The target is YtxJ, a redox-active protein of the bacillithiol system in Bacillales. Its binding site centers on a helix near the N terminus, flanked by a second helix, strands and loops.

Target sequence: MAELKQITSEAEWEALLQGSKEKPAFLFKHSTTCPVSANAYKEYQEFATDLDKYYLIVSESRPVSNQVAEDLGIKHESPQIFLLNDGKAAWNTSHWNITEKNMKEALEENIK

The binder is a nanobody, starting from this sequence: EVQLVESGGGLVQPGGSLRLSCAASGFNISDYLFIHWVRRAPGKGEELVARIYLDNGATYYADSVKGRFTISADISKNTAYLQMNSLRVEDTAVYYCARYDYTPTPGGVTVYWQHWGQGTLVTVSS

All effects on binding are estimated from modeled structures, and neither structures nor outcomes have been tested experimentally. Numbering runs sequentially along each chain, not by an antibody scheme. Edited residues are the binder's, and the residues they contact are the target's. Each mutant is compared with the parent sequence, the best design so far, which changes only when edits are carried forward.

## Mutant 1

L33I+F34S+R51T alters CDR1 and CDR2. L33 rests against target L17, Q18, K21 and G87, F34 covers E14 and L17, and R51 forms salt bridges with E14 and D71. This variant is predicted to bind far worse. No reliable pose emerges, perhaps because nonpolar packing and charge pairing are disturbed together.

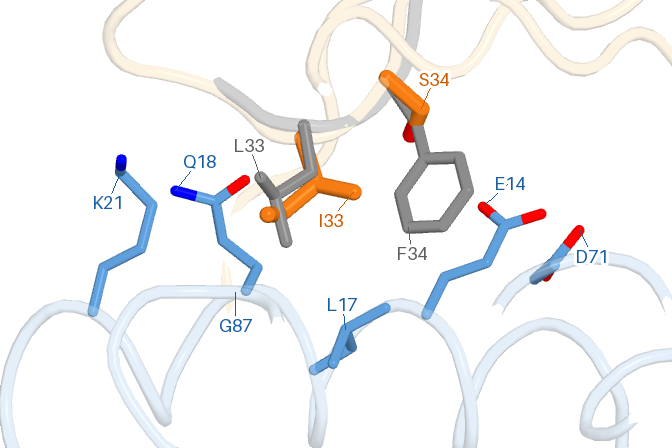
L33I and F34S overlaid on the parent pose near target E14 and L17, with old side chains gray, new ones orange and target residues blue. In every panel, a dashed line is a polar contact in that particular model; only those that persist from model to model count as bonds in the text.

## Mutant 2

F34N+Y100N+V109I replaces the ring over target E14 and L17, a tyrosine hydrogen-bonded to the A11 backbone, and a valine grazing E12 and A15. The edits push predicted binding sharply downward. The binder cannot be placed confidently, plausibly for want of the aromatic rings.

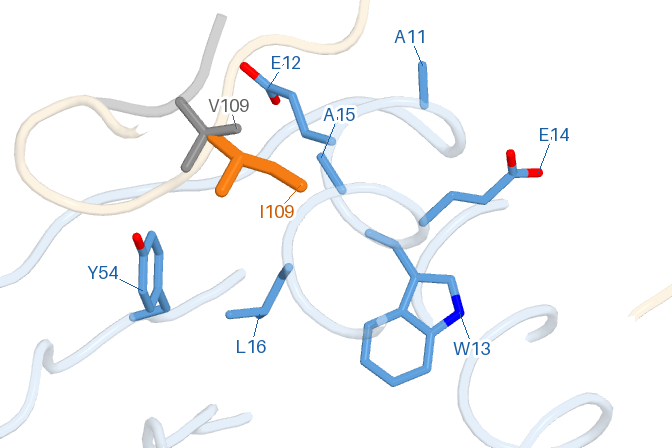
V109I overlaid on the parent pose near target A15, L16 and Y54.

## Mutant 3

Y32S+L33P changes a tyrosine that brushes target Q18 and the leucine that makes a backbone hydrogen bond to it. What this produces is much weaker predicted binding. The pose is uncertain; proline, with its constrained backbone, may reshape CDR1.

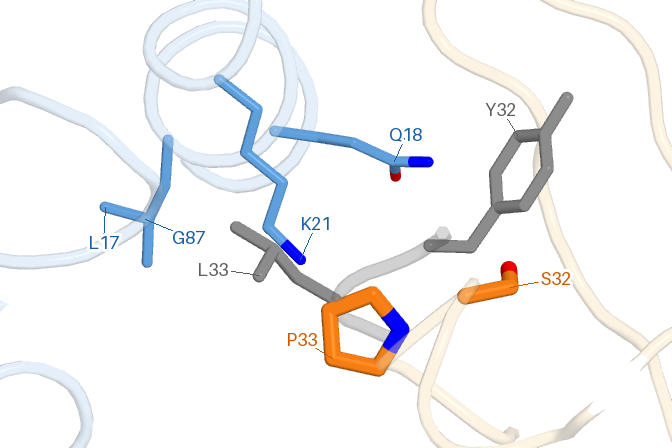
Y32S and L33P beside target L17, Q18 and K21.

## Mutant 4

In D31Y+N56R, the outgoing aspartate makes a backbone hydrogen bond to target Q18, and the asparagine bonds to the D71 backbone. Engineered into the parent sequence, the pair tightens modeled binding. Y31 adds packing on K21 and a hydrogen bond to E22, while R56 also reaches L72 and the E70 backbone. Either longer side chain could be helping, and both are carried forward.

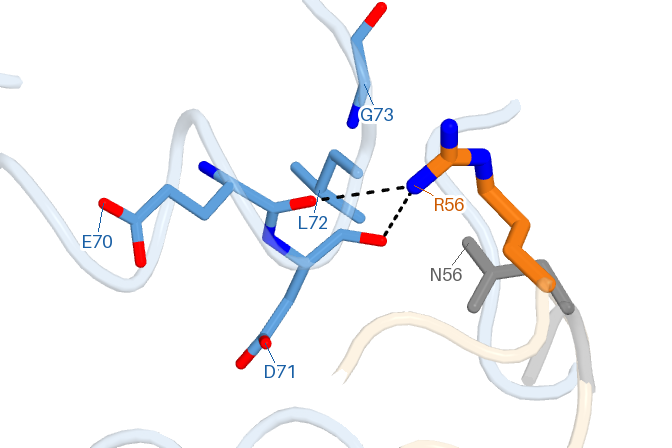
N56R beside target E70, D71 and L72.

## Mutant 5

L33V+Y53R shortens the leucine beside target Q18 and replaces a ring that lies on L17 and D71 and bonds to the G87 backbone. Following these edits, predicted binding is reduced. V33 stops packing against Q18 and G87, and R53 keeps only the hydrogen bond, suggesting a less snug fit.

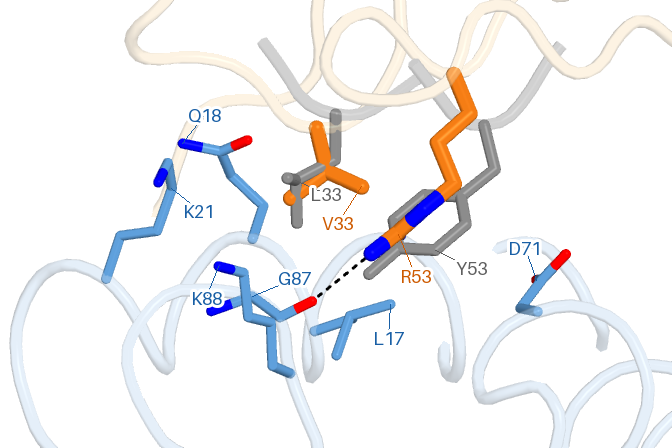
L33V and Y53R near target L17, Q18 and G87.

## Mutant 6

L33W+R51Q+Y53P changes two residues touching target L17 and G87, plus the arginine paired with E14 and D71. The modeled interface binds far worse. No dependable pose is found, and crowding, lost charge or a distorted backbone could each contribute.

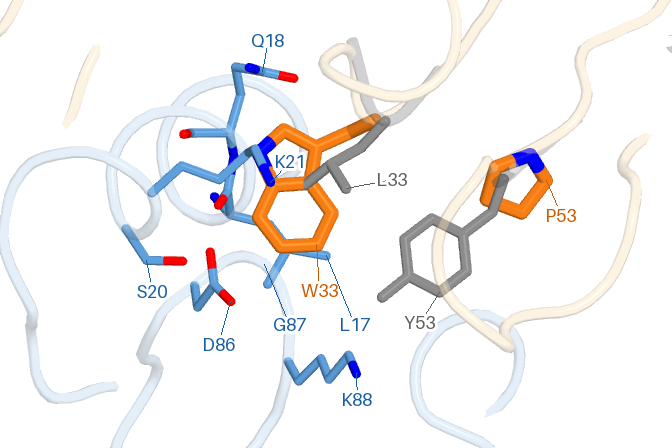
L33W and Y53P overlaid on the parent pose near target L17 and G87.

## Mutant 7

L33T+Y53R again replaces the leucine and tyrosine resting on target L17. Computed binding falls steeply. The pose is unresolved. Only threonine in place of valine separates this from mutant 5, suggesting that a hydroxyl suits this nonpolar contact poorly.

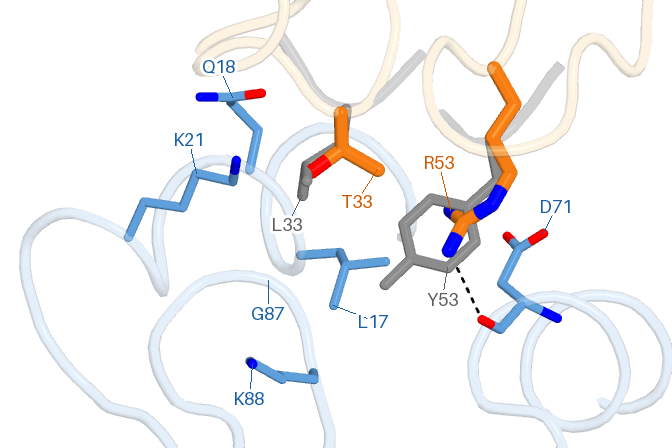
L33T and Y53R near target L17, K21 and G87.

## Mutant 8

L33P+R56N+Y102F alters the leucine on target L17, the arginine bonded to the E70 and D71 backbones, and a tyrosine against A15 and G19. The result is weaker predicted binding. P33 retains only K21, N56 only D71 and F102 only A15, so the losses may add up.

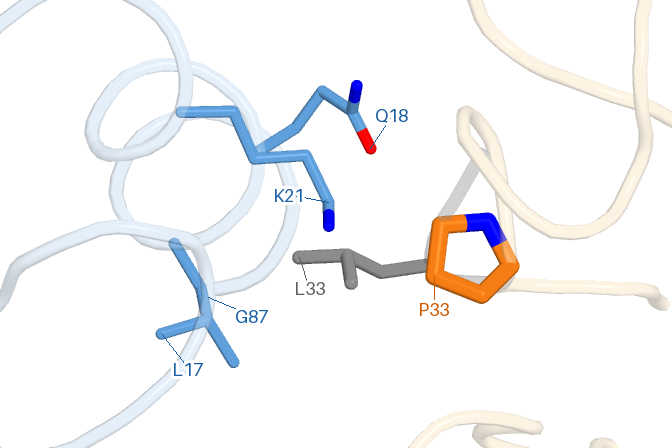
L33P beside target L17, Q18 and K21.

## Mutant 9

R51A+Y53K replaces the arginine bridging target E14 and D71 and the tyrosine on L17 and D71. Together they greatly loosen modeled binding. No convincing pose remains, possibly because alanine leaves the acidic patch without its partner.

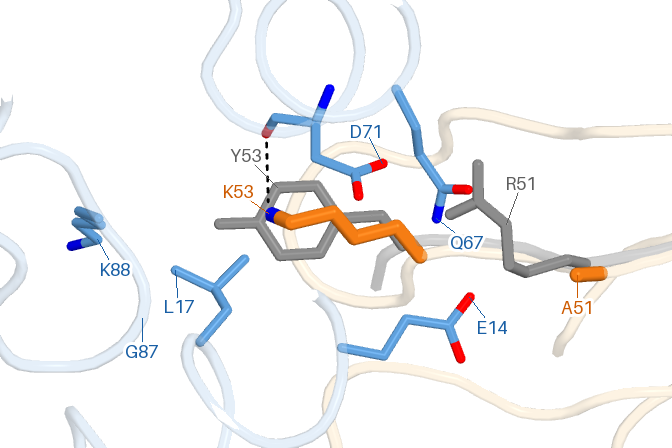
R51A and Y53K near target E14, L17 and D71.

## Mutant 10

P104I+G107S+V109I edits CDR3, where P104 makes no lasting contact, G107 skims target K5 and V109 skims Y54. Predicted binding is enhanced. I109 nestles against L16 and Y54, binder T105 gains a backbone hydrogen bond to K5, and I104 and S107 touch only lightly. Better nonpolar packing is a plausible cause, though no edit is isolated. All three are carried forward.

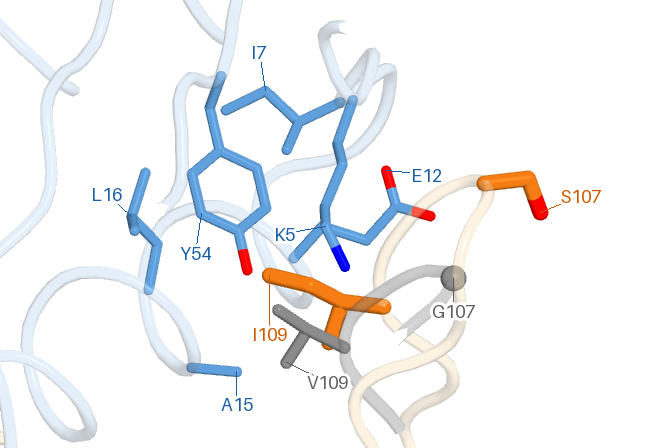
V109I and G107S near target K5, L16 and Y54.

## Mutant 11

In Y31D+R51L+D55Y, the outgoing tyrosine contacts target K21 and E22, the arginine pairs with E14 and D71, and the aspartate pairs with K88. This variant is expected to bind far worse. D31 keeps only the Q18 bond, L51 hardly reaches the target, and Y55 meets K88 without a charge. The missing salt bridges probably contribute.

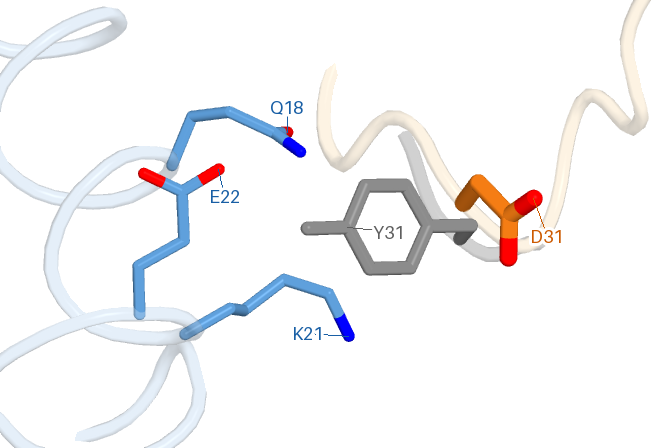
Y31D beside target Q18, K21 and E22.

## Mutant 12

L33I+F34N changes the leucine spanning target L17 and G87 and the ring covering E14, L17 and D71. The pair pushes predicted binding downward. I33 loses G87, N34 trades its packing for a hydrogen bond to E14, and binder R51 loses its D71 salt bridge. A polar contact seems a poor substitute for the ring.

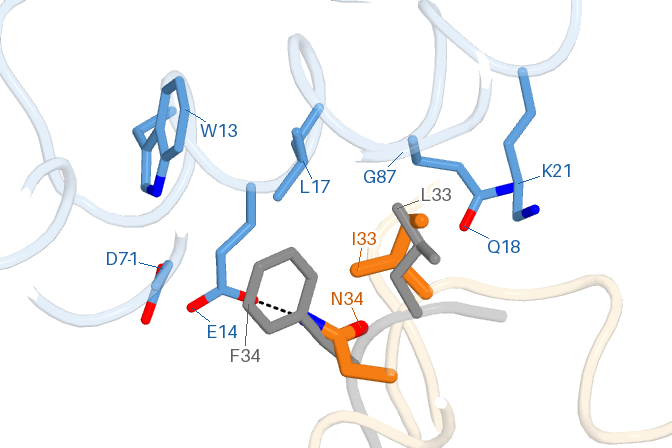
L33I and F34N near target E14, L17 and D71.

## Mutant 13

R56N+A58G+I109F replaces an arginine along target D71 to G73, an alanine against E70, and the isoleucine on L16 and Y54. This produces weaker modeled binding. F109 spreads onto I7, E12 and A15, but N56 and G58 largely disengage and binder T105 loses its K5 bond, which may outweigh that gain.

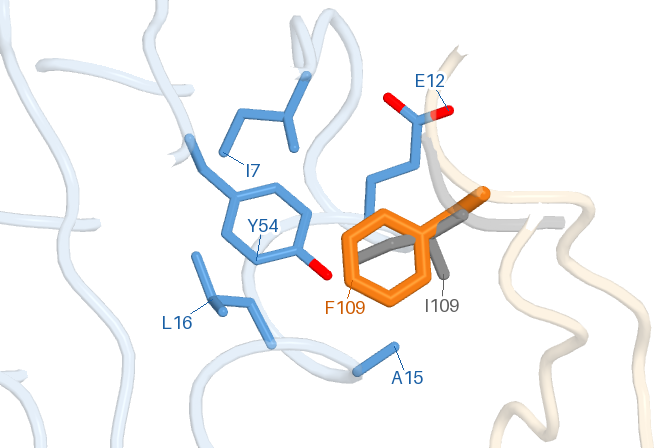
I109F among target I7, L16 and Y54.

## Mutant 14

R56N+I109F edits the same contacts with target D71 to G73, L16 and Y54, leaving binder A58 alone. Built into the parent sequence, it loosens predicted binding. N56 holds the D71 backbone and F109 packs broadly, yet binder T105 again loses its bond. The bulky ring may displace CDR3.

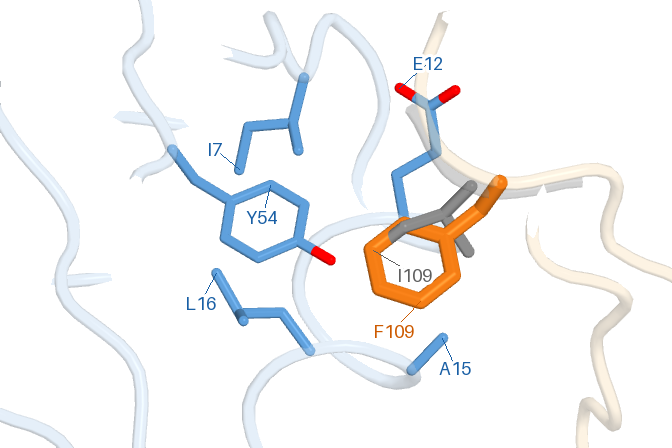
I109F near target E12, A15 and Y54.

## Mutant 15

R56Y+Y100R swaps the arginine bonded to the target D71 backbone and the tyrosine lying on A11 and E14. Following these edits, computed binding is reduced. Y56 touches only G73, R100 adds a salt bridge to E14, and binder Y31 loses its Q18 bond. These mixed changes do not clearly explain the result.

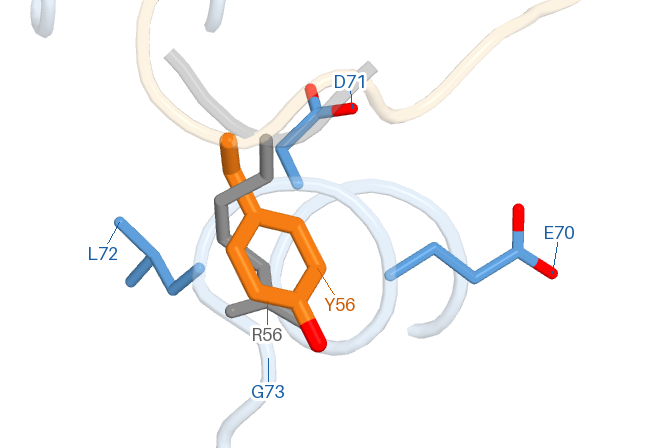
R56Y beside target D71, L72 and G73.

## Mutant 16

L33N+F34V+R51V changes the CDR1 pair covering target L17 and the arginine bridging E14 and D71. The interface is predicted to bind far worse. As in mutant 1, no trustworthy pose appears, suggesting that this cluster anchors the binder.

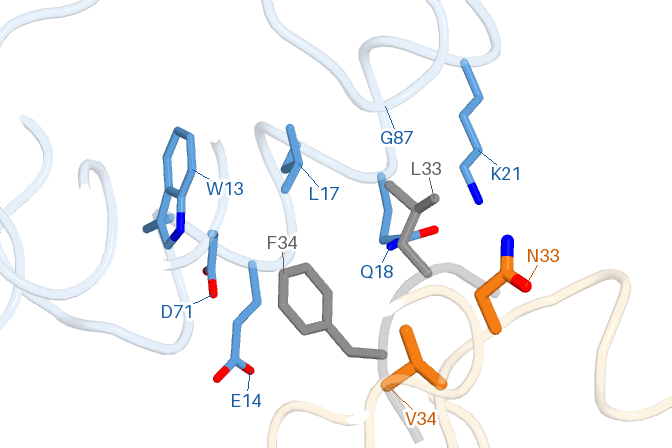
L33N and F34V near target E14, L17 and Q18.

## Mutant 17

Y53R+R56N replaces the tyrosine contacting target L17, D71 and G87 and the arginine along D71 to G73. The edits push predicted binding upward. R53 hydrogen-bonds to the D71 and G87 backbones while N56 disengages, and binder I104, S107 and V111 engage target K5, Q6 and E12, respectively. Both edits appeared in poorer mutants, so context seems important: R53 may need L33 intact or no arginine nearby at 56. Both are carried forward.

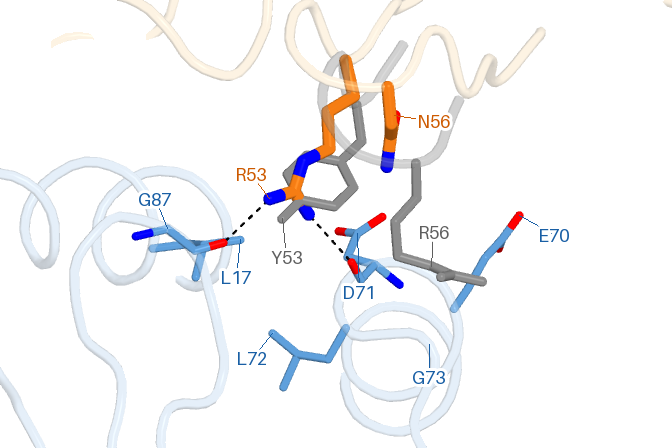
Y53R and R56N near target L17, D71 and G87.

## Mutant 18

Y31E+R53Q changes the tyrosine at target K21 and E22 and the arginine bonded to D71 and G87. What follows is much weaker modeled binding. E31 makes only a backbone hydrogen bond to Q18, and Q53 scarcely reaches its partners. Glutamine may be too short, and E22 may repel glutamate.

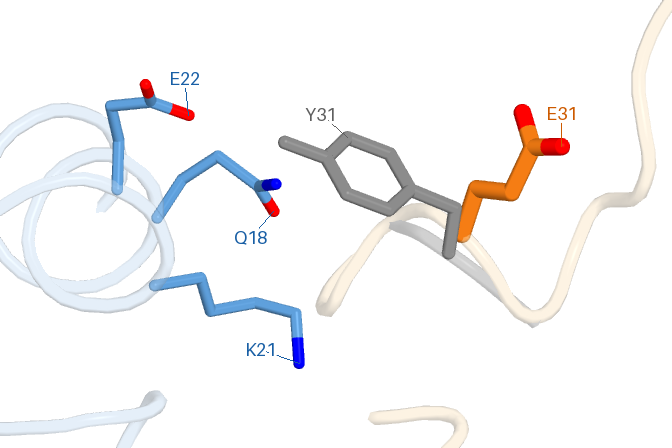
Y31E beside target Q18, K21 and E22.

## Mutant 19

L33R+S107T replaces the leucine against target L17, K21 and G87 and a serine paired backbone to backbone with Q6. The edits greatly loosen predicted binding. T107 keeps its bond, but R33 makes only glancing contact, and binder F34, R51 and R53 lose interactions, although R53 gains a D71 salt bridge. A long, charged residue at 33 probably unsettles the cluster.

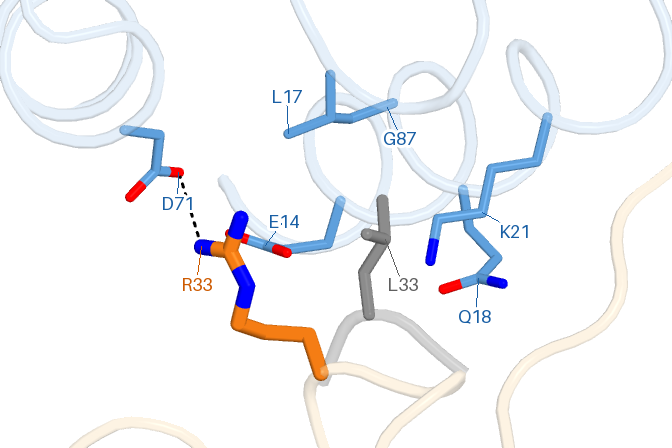
L33R near target L17, Q18 and D71.

## What the predictions favor

The best design is mutant 17, predicted to bind far better than the start. It carries D31Y+Y53R+P104I+G107S+V109I, with position 56 back at asparagine.

Final sequence: EVQLVESGGGLVQPGGSLRLSCAASGFNISYYLFIHWVRRAPGKGEELVARIRLDNGATYYADSVKGRFTISADISKNTAYLQMNSLRVEDTAVYYCARYDYTITPSGITVYWQHWGQGTLVTVSS

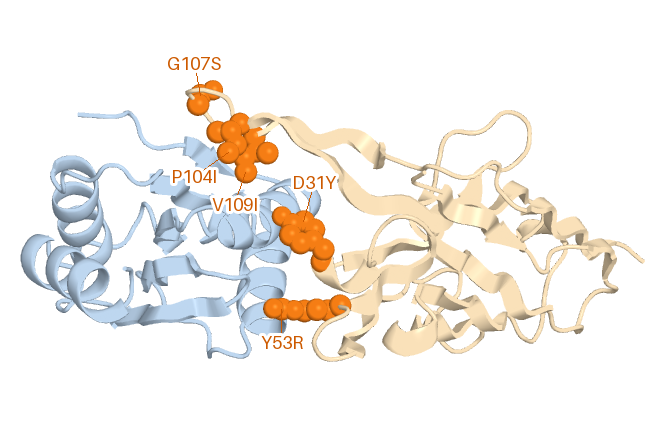
The final complex, with the target pale blue, the binder pale orange and side chains that differ from the start as orange spheres.

The predictions favor nonpolar packing on target L17 from binder L33 and F34, beside R51 paired with the acidic E14 and D71. Around that core, they favor tyrosine at 31 to meet target K21 and E22, and arginine at 53, alongside N56, to reach the D71 and G87 backbones. In CDR3, they favor keeping Y100 and Y102 against the helix, a medium-sized aliphatic residue at 109 against target L16 and Y54, and backbone hydrogen bonds to K5 and Q6.

Because edits came in groups, these individual preferences are inferences. The models argue against replacing L33, especially with a polar or charged residue, removing the ring at 34 or the charge at 51, placing an acid at 31, and enlarging 109 to phenylalanine.